The binder covered a patch of the target made of neighbouring helices and the loop that ends the chain, where methionines and aromatic rings lay among acidic side chains. The target was the lysozyme inhibitor LprI N-terminal domain-containing protein from Robiginitomaculum sp., possibly just one domain of it, and the binder was a helical minibinder of 67 residues. Every structure and every effect on binding described here was computed, not measured.

Target sequence: MKMYYIIFASAALAALATPGGAESVKDGYRPQNAAQRNYKACKVEAITRGRQTVVPFCGALPARPKFPSYDEAWNRTSKGELDIYAQKLASFESDVARYQMCITNRVMADGSLPTITLDYAACADQGAVDQLAQSTEEWGMSCMAYNDSQVGGATYAKSCFPTQ

Starting binder: SMREKIREIKEKDLPAEEVLRRAGELAEEYIERNGITDPEERRNAREFLASAYRAFLEDKEYRREAA

Backbone model:
């Protein structure tokens, strides 16, 4: 059963297209113990523990870029700023992709690591996906606010909503 | 205005169904105001706002459980 992909797909489709196995595993996964239940839910404590667990292998994911809310951007965000934000978002997307690849290749593939370590590492992966989705959403809202605030209805040239 | 509608969703404690219904209305308003005619771009706008407000609902539920 492949990924029954859900609500995150449209807003953060590019980010979620990368983690192919992890998202499929989460959707069909039936936990057998407390660590696996935390993996399935990937609540804050599991994500935090997962981040700590992967640090020796993959380091820390850089802080996600934050962008103005719709209301904050309405009066203050220029086209030039949106271009800069798009570059920051693209850079963070690359950071997430590298982080996910490292978790896959240096942690999940290590047969000597305990199962609970792998379960927490999967939550570190999910946490990274969630952070990219948050920044992608913020950028889209900033872009929408710019387009809505323009006199004469001028539209920002780049799409506010990723095609995928 | 879209600004006021967005503020209302954020500030009021609306049921999930109402939040998602309002997200659909925001998408249609945005599509109309910006003259978006391409069917794929219309779908992308609708999916983006639905996804953004589903994420809002999940964050709200998480914070309530953490309290």
């Amino acid at each position: 059963m492949k990924m029954y992909y859900i609500i995150f797909a449209s807003a953060a489709l590019a980010a979620l297209a990368t983690p192919g196995g992890a998202e499929s595993v989460k959707d069909g996964y039936r936990p057998q113990n407390a660590a696996q239940r935390n993996y399935k839910a990937c609540k804050v404590e599991a994500i935090t523990r997962g981040r700590q667990t992967v640090v020796p292998f993959c380091g820390a994911l850089p802080a996600r870029p934050k962008f103005p809310s719709y209301d904050e951007a309405w009066n203050r965000t220029s086209k030039g700023e949106l271009d800069i934000y798009a570059q920051k978002l693209a850079s963070f997307e690359s950071d997430v992709a590298r982080y996910q690849m490292c978790i896959t290749n240096r942690v999940m593939a290590d047969g000597s690591l305990p199962t609970i370590t792998l379960d927490y590492a999967a939550c570190a992966d999910q946490g990274a996906v969630d952070q990219l989705a948050q920044s992608t959403e913020e950028w889209g809202m900033s872009c929408m606010a710019y387009n809505d605030s323009q006199v004469g209805g001028a539209t920002y040239a780049k799409s506010c909503f990723p095609t995928q | 205005s879209m600004r006021e509608k967005i503020r209302e969703i954020k500030e009021k404690d609306l049921p999930a169904e109402e939040v998602l219904r309002r997200a659909g209305e925001l998408a249609e308003e945005y599509i109309e105001r910006n003259g978006i005619t391409d069917p794929e771009e219309r779908r992308n706008a609708r999916e983006f706002l639905a996804s953004a407000y589903r994420a809002f609902l999940e964050d709200k539920e998480y914070r309530r459980e953490a309290a």

At the start, the binder's first helix lay against the target's Tyr70, Asp71 and Trp74, and its second against Met144, Asn147, Asp148 and Phe161. Its third helix covered the target from Glu137 to Met144, along with Phe161. Each trial made one substitution in the best design so far.

The first trial put tryptophan in place of Asn44, a third-helix residue that grazed the target's Phe161, Pro162 and Thr163. Judged against the starting design, the variant's predicted hold was far looser. No reliable bound arrangement emerged, perhaps because the broad, rigid ring could not fit beside the loop.

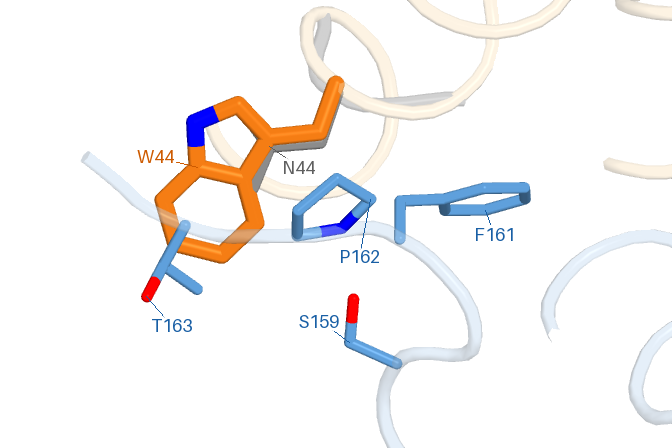
Tryptophan in place of Asn44 near Phe161, Pro162 and Thr163, with the old side chain gray, the new one orange and target residues blue. Dashes in these pictures mark polar contacts in a single prediction; the discussion ignores those that don't recur across predictions.

Next came glutamate in place of Ile6, which rested on the target's Tyr70 from the first helix. In predicted binding, the advantage went to the starting design by a wide margin. The variant could not be placed with confidence. An aromatic ring favors a nonpolar partner, and the added acid may also have repelled the target's Asp71.

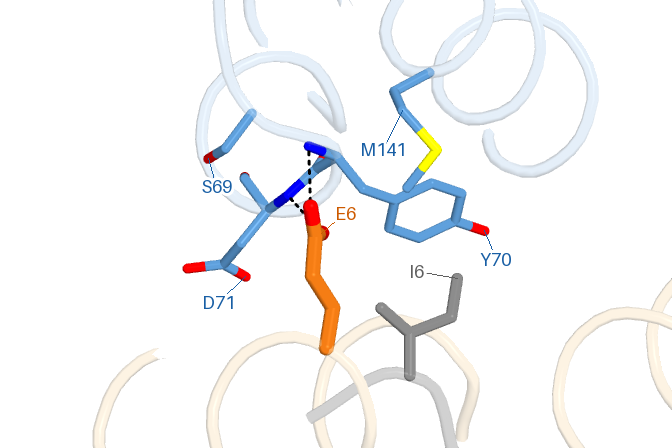
Glutamate in place of Ile6, with the target's Tyr70 and Asp71.

The third helix then received valine in place of Arg54, which had no lasting contact with the target. In the modelling, this appeared to compromise binding severely, and no dependable complex formed. The contacts did not explain this, though valine suits helices poorly and may have unsettled the binder itself.

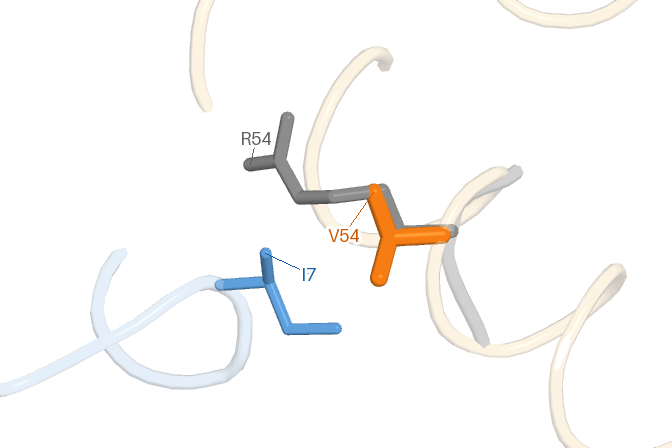
Valine in place of Arg54, overlaid on the earlier pose, with the target's Ile7.

The following trial tried methionine in place of Phe48, whose ring sat among the target's Glu137, Gly140, Met141, Met144 and Phe161. The target was expected to be bound far worse than by the starting design. The variant's position was uncertain. Glycine leaves a hollow on a helix, which a flat ring probably filled better than a slim, flexible chain.

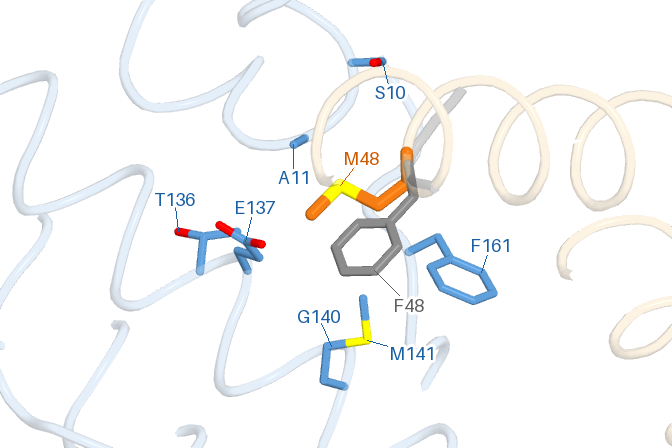
Methionine in place of Phe48, overlaid on the earlier pose, with the target's Glu137, Gly140, Met141 and Phe161.

Also in the third helix, arginine was tried in place of Glu47, which made no steady contact with the target. With it, the binder was predicted to grip better. The binder shifted, and Arg47 lay against the target's final residue, Gln164. Removing a negative charge near the acidic chain end may have helped as much as the new contact. Arg47 was carried forward.

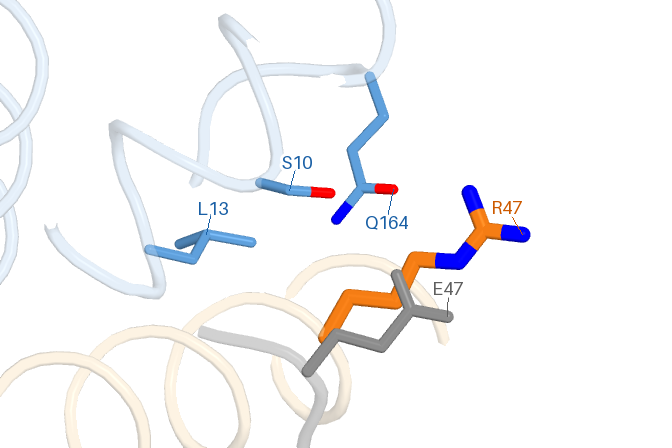
Arginine in place of Glu47, with the target's Ser10, Leu13 and Gln164.

The second helix took lysine in place of Arg33, which by then only brushed the target's Asp148. The modelled interaction gained strength over the best design so far. In an adjusted pose, Lys33 formed a salt bridge with Asp148 and a hydrogen bond to its backbone, although the binder's Tyr30 lost touch with that residue. Both side chains are positive, so lysine's compact tip probably just fitted better. Lys33 was kept.

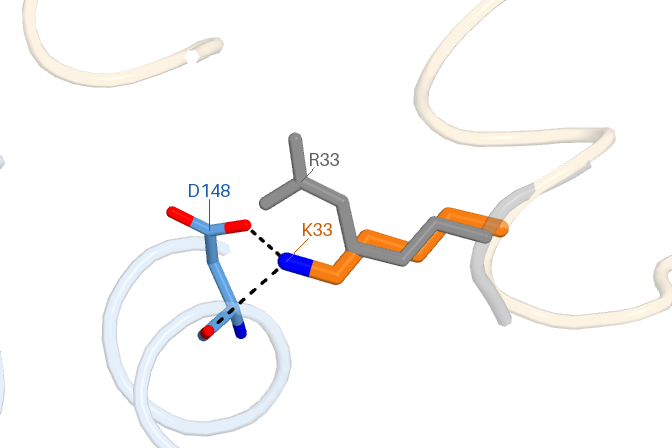
Lysine in place of Arg33, with the target's Asp148.

The next substitution was glutamate in place of Ala52, a third-helix residue nestled against the target's Glu137. Compared with the best design so far, the predicted hold was much looser. No convincing complex was found, plausibly because a larger side chain crowded the spot and set one acid against another.

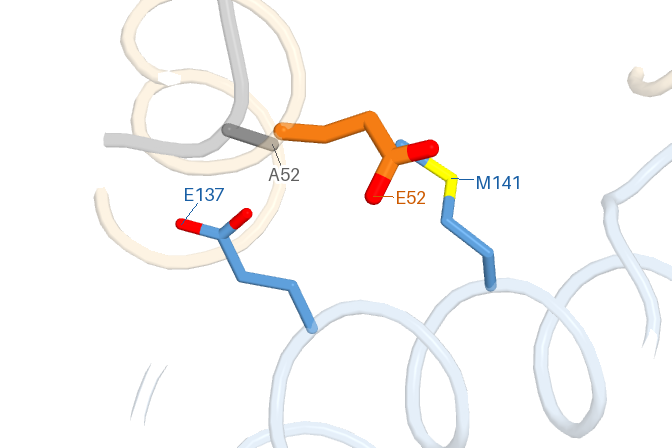
Glutamate in place of Ala52, overlaid on the earlier pose, with the target's Glu137 and Met141.

Another trial put asparagine in place of Ile6, still the partner of the target's Tyr70. The computed comparison heavily favored the best design so far, and the variant had no trustworthy placement. Since a neutral polar residue fared as badly as glutamate, lost hydrophobic packing was a likelier cause than charge alone.

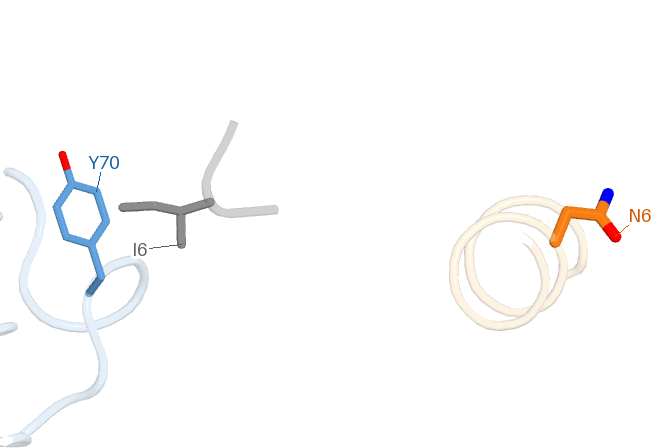
Asparagine in place of Ile6, overlaid on the earlier pose, with the target's Tyr70.

Then came serine in place of Arg47, which at this stage touched the target's Gln164 only lightly. The substitution appeared to be neutral for predicted binding. The pose moved, and serine made no stable contact. This suggested that the earlier gain owed more to losing glutamate than to reaching Gln164. Arg47 stayed.

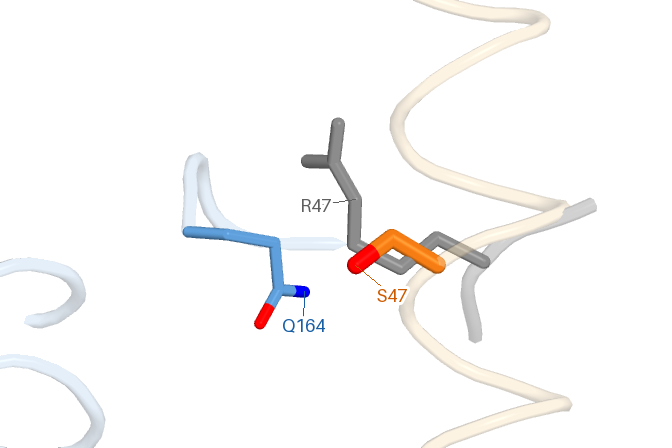
Serine in place of Arg47, with the target's Gln164.

The third helix next carried isoleucine in place of Ala45, which lay against the target's Phe161. Following this change, the target was expected to be bound much worse. Isoleucine still met Phe161, but the binder moved, and its Glu40 came against the target's Thr163. The branched side chain probably pried apart a close fit.

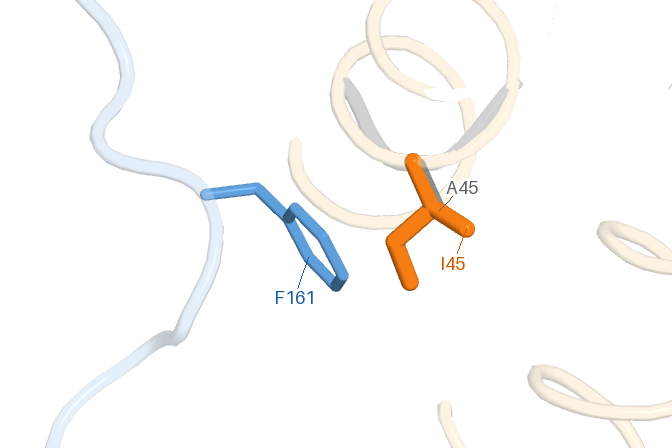
Isoleucine in place of Ala45, with the old binder overlaid on the new pose and the target's Phe161.

At the same contact with Phe161, arginine was tried in place of Ala45. This binder was predicted to grip far worse than the best design so far, and no clear binding position emerged. With nonpolar and charged replacements both faring badly, size was the likely limit.

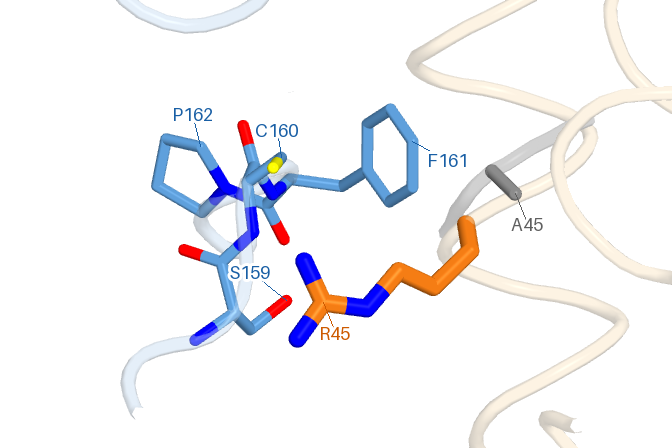
Arginine in place of Ala45, overlaid on the earlier pose, with the target's Ser159 through Pro162.

The next trial put arginine in place of Asn44, which skimmed the target's Phe161 and Thr163. The computed interaction grew stronger than that of the best design so far. Arg44 packed against both residues, while the binder's Glu41 gained a hydrogen bond to the target's Ser159 and its Phe48 reached Pro162. Unlike tryptophan, a long, flexible side chain could apparently lie along the loop and steady it. Arg44 joined Lys33 and Arg47.

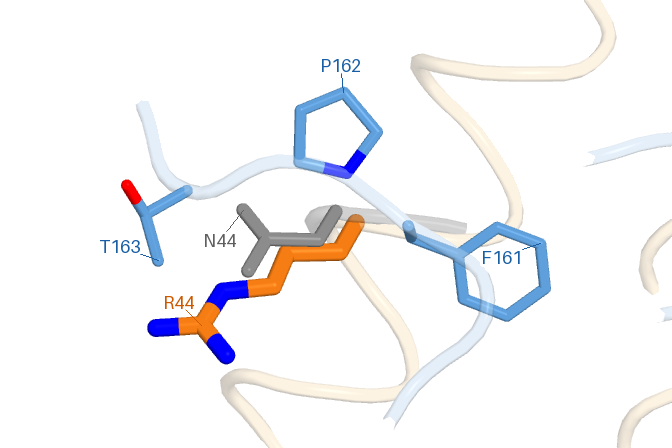
Arginine in place of Asn44, with the target's Phe161, Pro162 and Thr163.

Glutamine was then tested in place of Arg47, which now leaned on the target's Gln164 and hydrogen-bonded to the backbone of Pro162 and Gln164. Against the best design so far, the predicted hold was looser. Glutamine kept none of these contacts, and the binder's Phe48 left Pro162, although its Asn34 gained packing and a backbone hydrogen bond at the target's Ala154. Arginine, dispensable in the serine trial, seemed to matter once Arg44 was present.

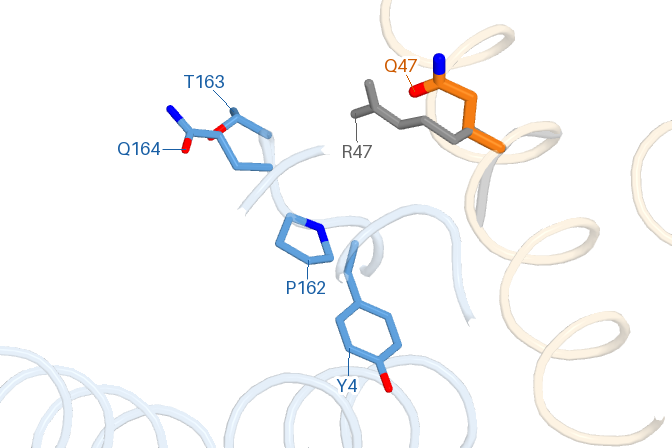
Glutamine in place of Arg47, with the target's Pro162, Thr163 and Gln164.

Next was alanine in place of Arg44, which lay along the target's Phe161 and Thr163. The predicted advantage went to the best design so far, and it was large. Alanine reached only Thr163, the binder shifted, and the contacts its Glu41 made with Ser159 and its Phe48 with Pro162 vanished. These had arrived with Arg44, so its long side chain probably supported them.

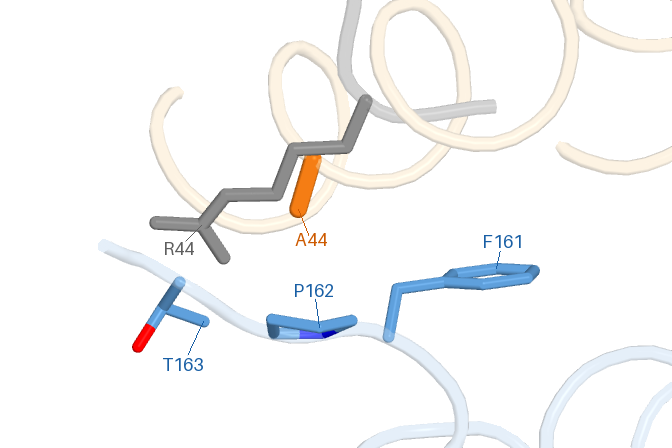
Alanine in place of Arg44, with the target's Phe161, Pro162 and Thr163.

Further along that helix came glutamine in place of Tyr53, which just reached the target's Met141. In the calculations, this appeared to compromise binding. Glutamine found no steady partner and the pose changed. So faint a contact hardly explained the loss, and the ring may also have braced the binder.

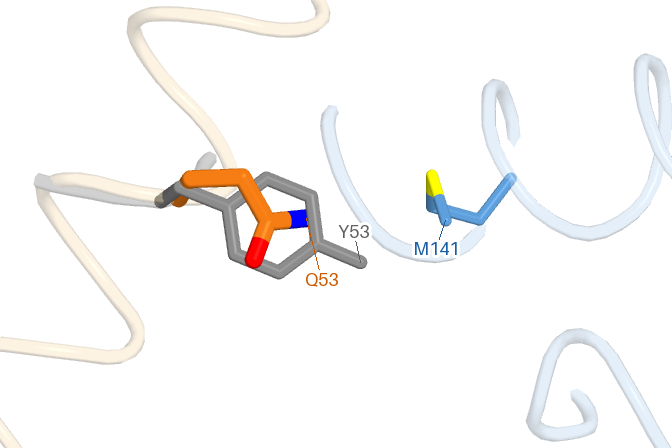
Glutamine in place of Tyr53, with the target's Met141.

Another third-helix trial set arginine in place of Leu49, which pressed on the target's Met144. The target was expected to be bound far worse than by the best design so far. The complex could not be modelled with confidence, probably because a charge had entered a sheltered, nonpolar contact.

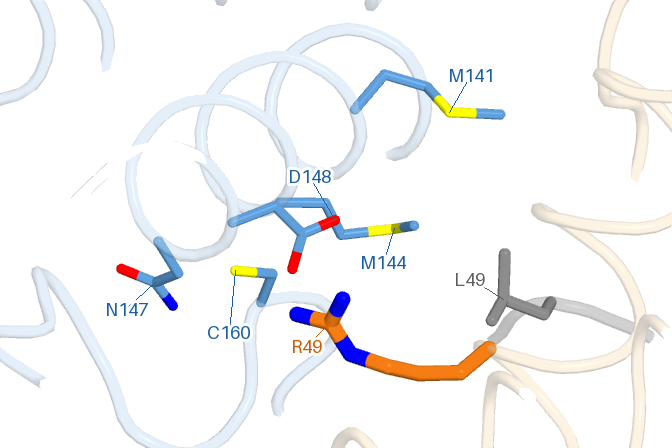
Arginine in place of Leu49, with the target's Met141, Met144 and Asp148.

In the second helix, arginine was tried in place of Tyr30, which packed against the target's Met144, Asn147 and Phe161 and hydrogen-bonded to Asn147. With it, the predicted grip was much worse, and the variant lacked a credible pose. Arginine can donate hydrogen bonds, but presumably could not replace the ring's packing.

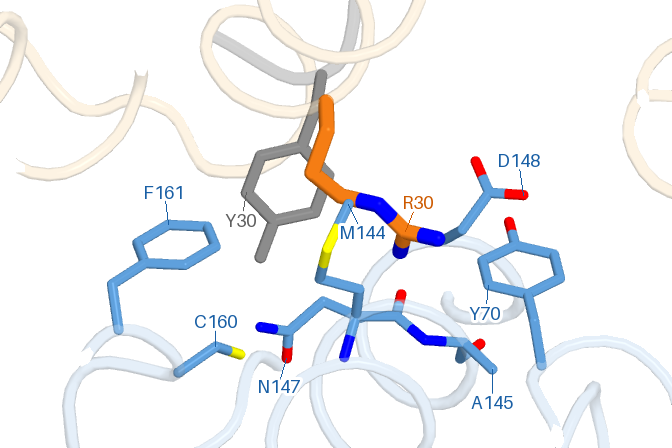
Arginine in place of Tyr30, overlaid on the earlier pose, with the target's Met144, Asn147 and Phe161.

Asparagine was also tried in place of Ala52, next to the target's Glu137. The modelled interaction lost strength against the best design so far. The binder shifted, and asparagine met the target's Met141 instead. Together with the heavier loss for glutamate, this suggested that bulk was unwelcome here and negative charge more so.

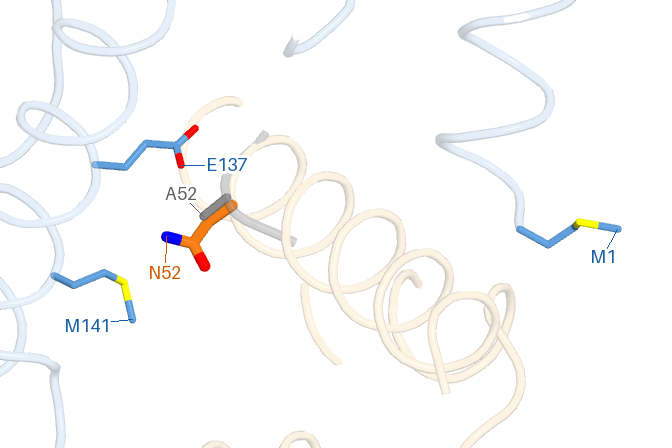
Asparagine in place of Ala52, with the target's Glu137 and Met141.

The best design overall carried lysine in place of Arg33, arginine in place of Asn44 and arginine in place of Glu47. It was predicted to bind far better than the starting design, with a confidently modelled interface.

Final binder: SMREKIREIKEKDLPAEEVLRRAGELAEEYIEKNGITDPEERRRARRFLASAYRAFLEDKEYRREAA

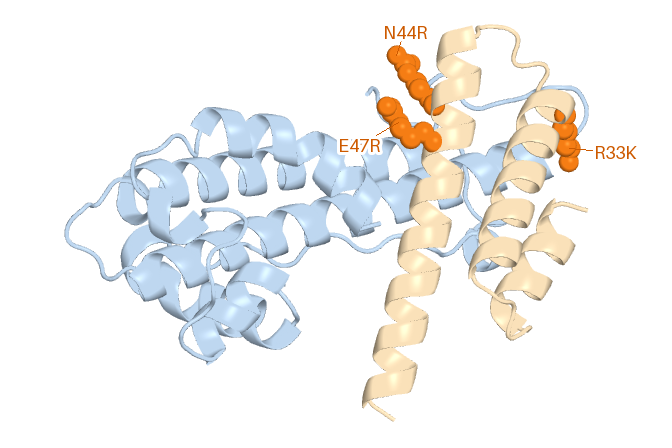
The whole final complex, with the target pale blue, the binder pale orange and the side chains that differ from the start as orange spheres.

For this target, the predictions favored a closely fitted nonpolar core. That meant aromatic rings at binder positions 30 and 48 and leucine at 49, gathered around the target's Met144, with both rings also meeting Phe161. They favored isoleucine at binder position 6 against the target's Tyr70, and small alanines at 45 and 52, facing Phe161 and Glu137.

Around that core, they favored long, positive side chains: the binder's Lys33 at the target's Asp148, and Arg44 and Arg47 along the terminal loop. The binder's Arg3 and Arg7 also formed salt bridges with the target's Asp71, though neither was varied. The changes to avoid, by these predictions, were polar or charged residues in the core, added bulk at either alanine, a very small or broad, rigid side chain at 44, and an acid at 47. The binder's Tyr53 and Arg54 also fared better than the replacements tried, despite making little or no contact with the target.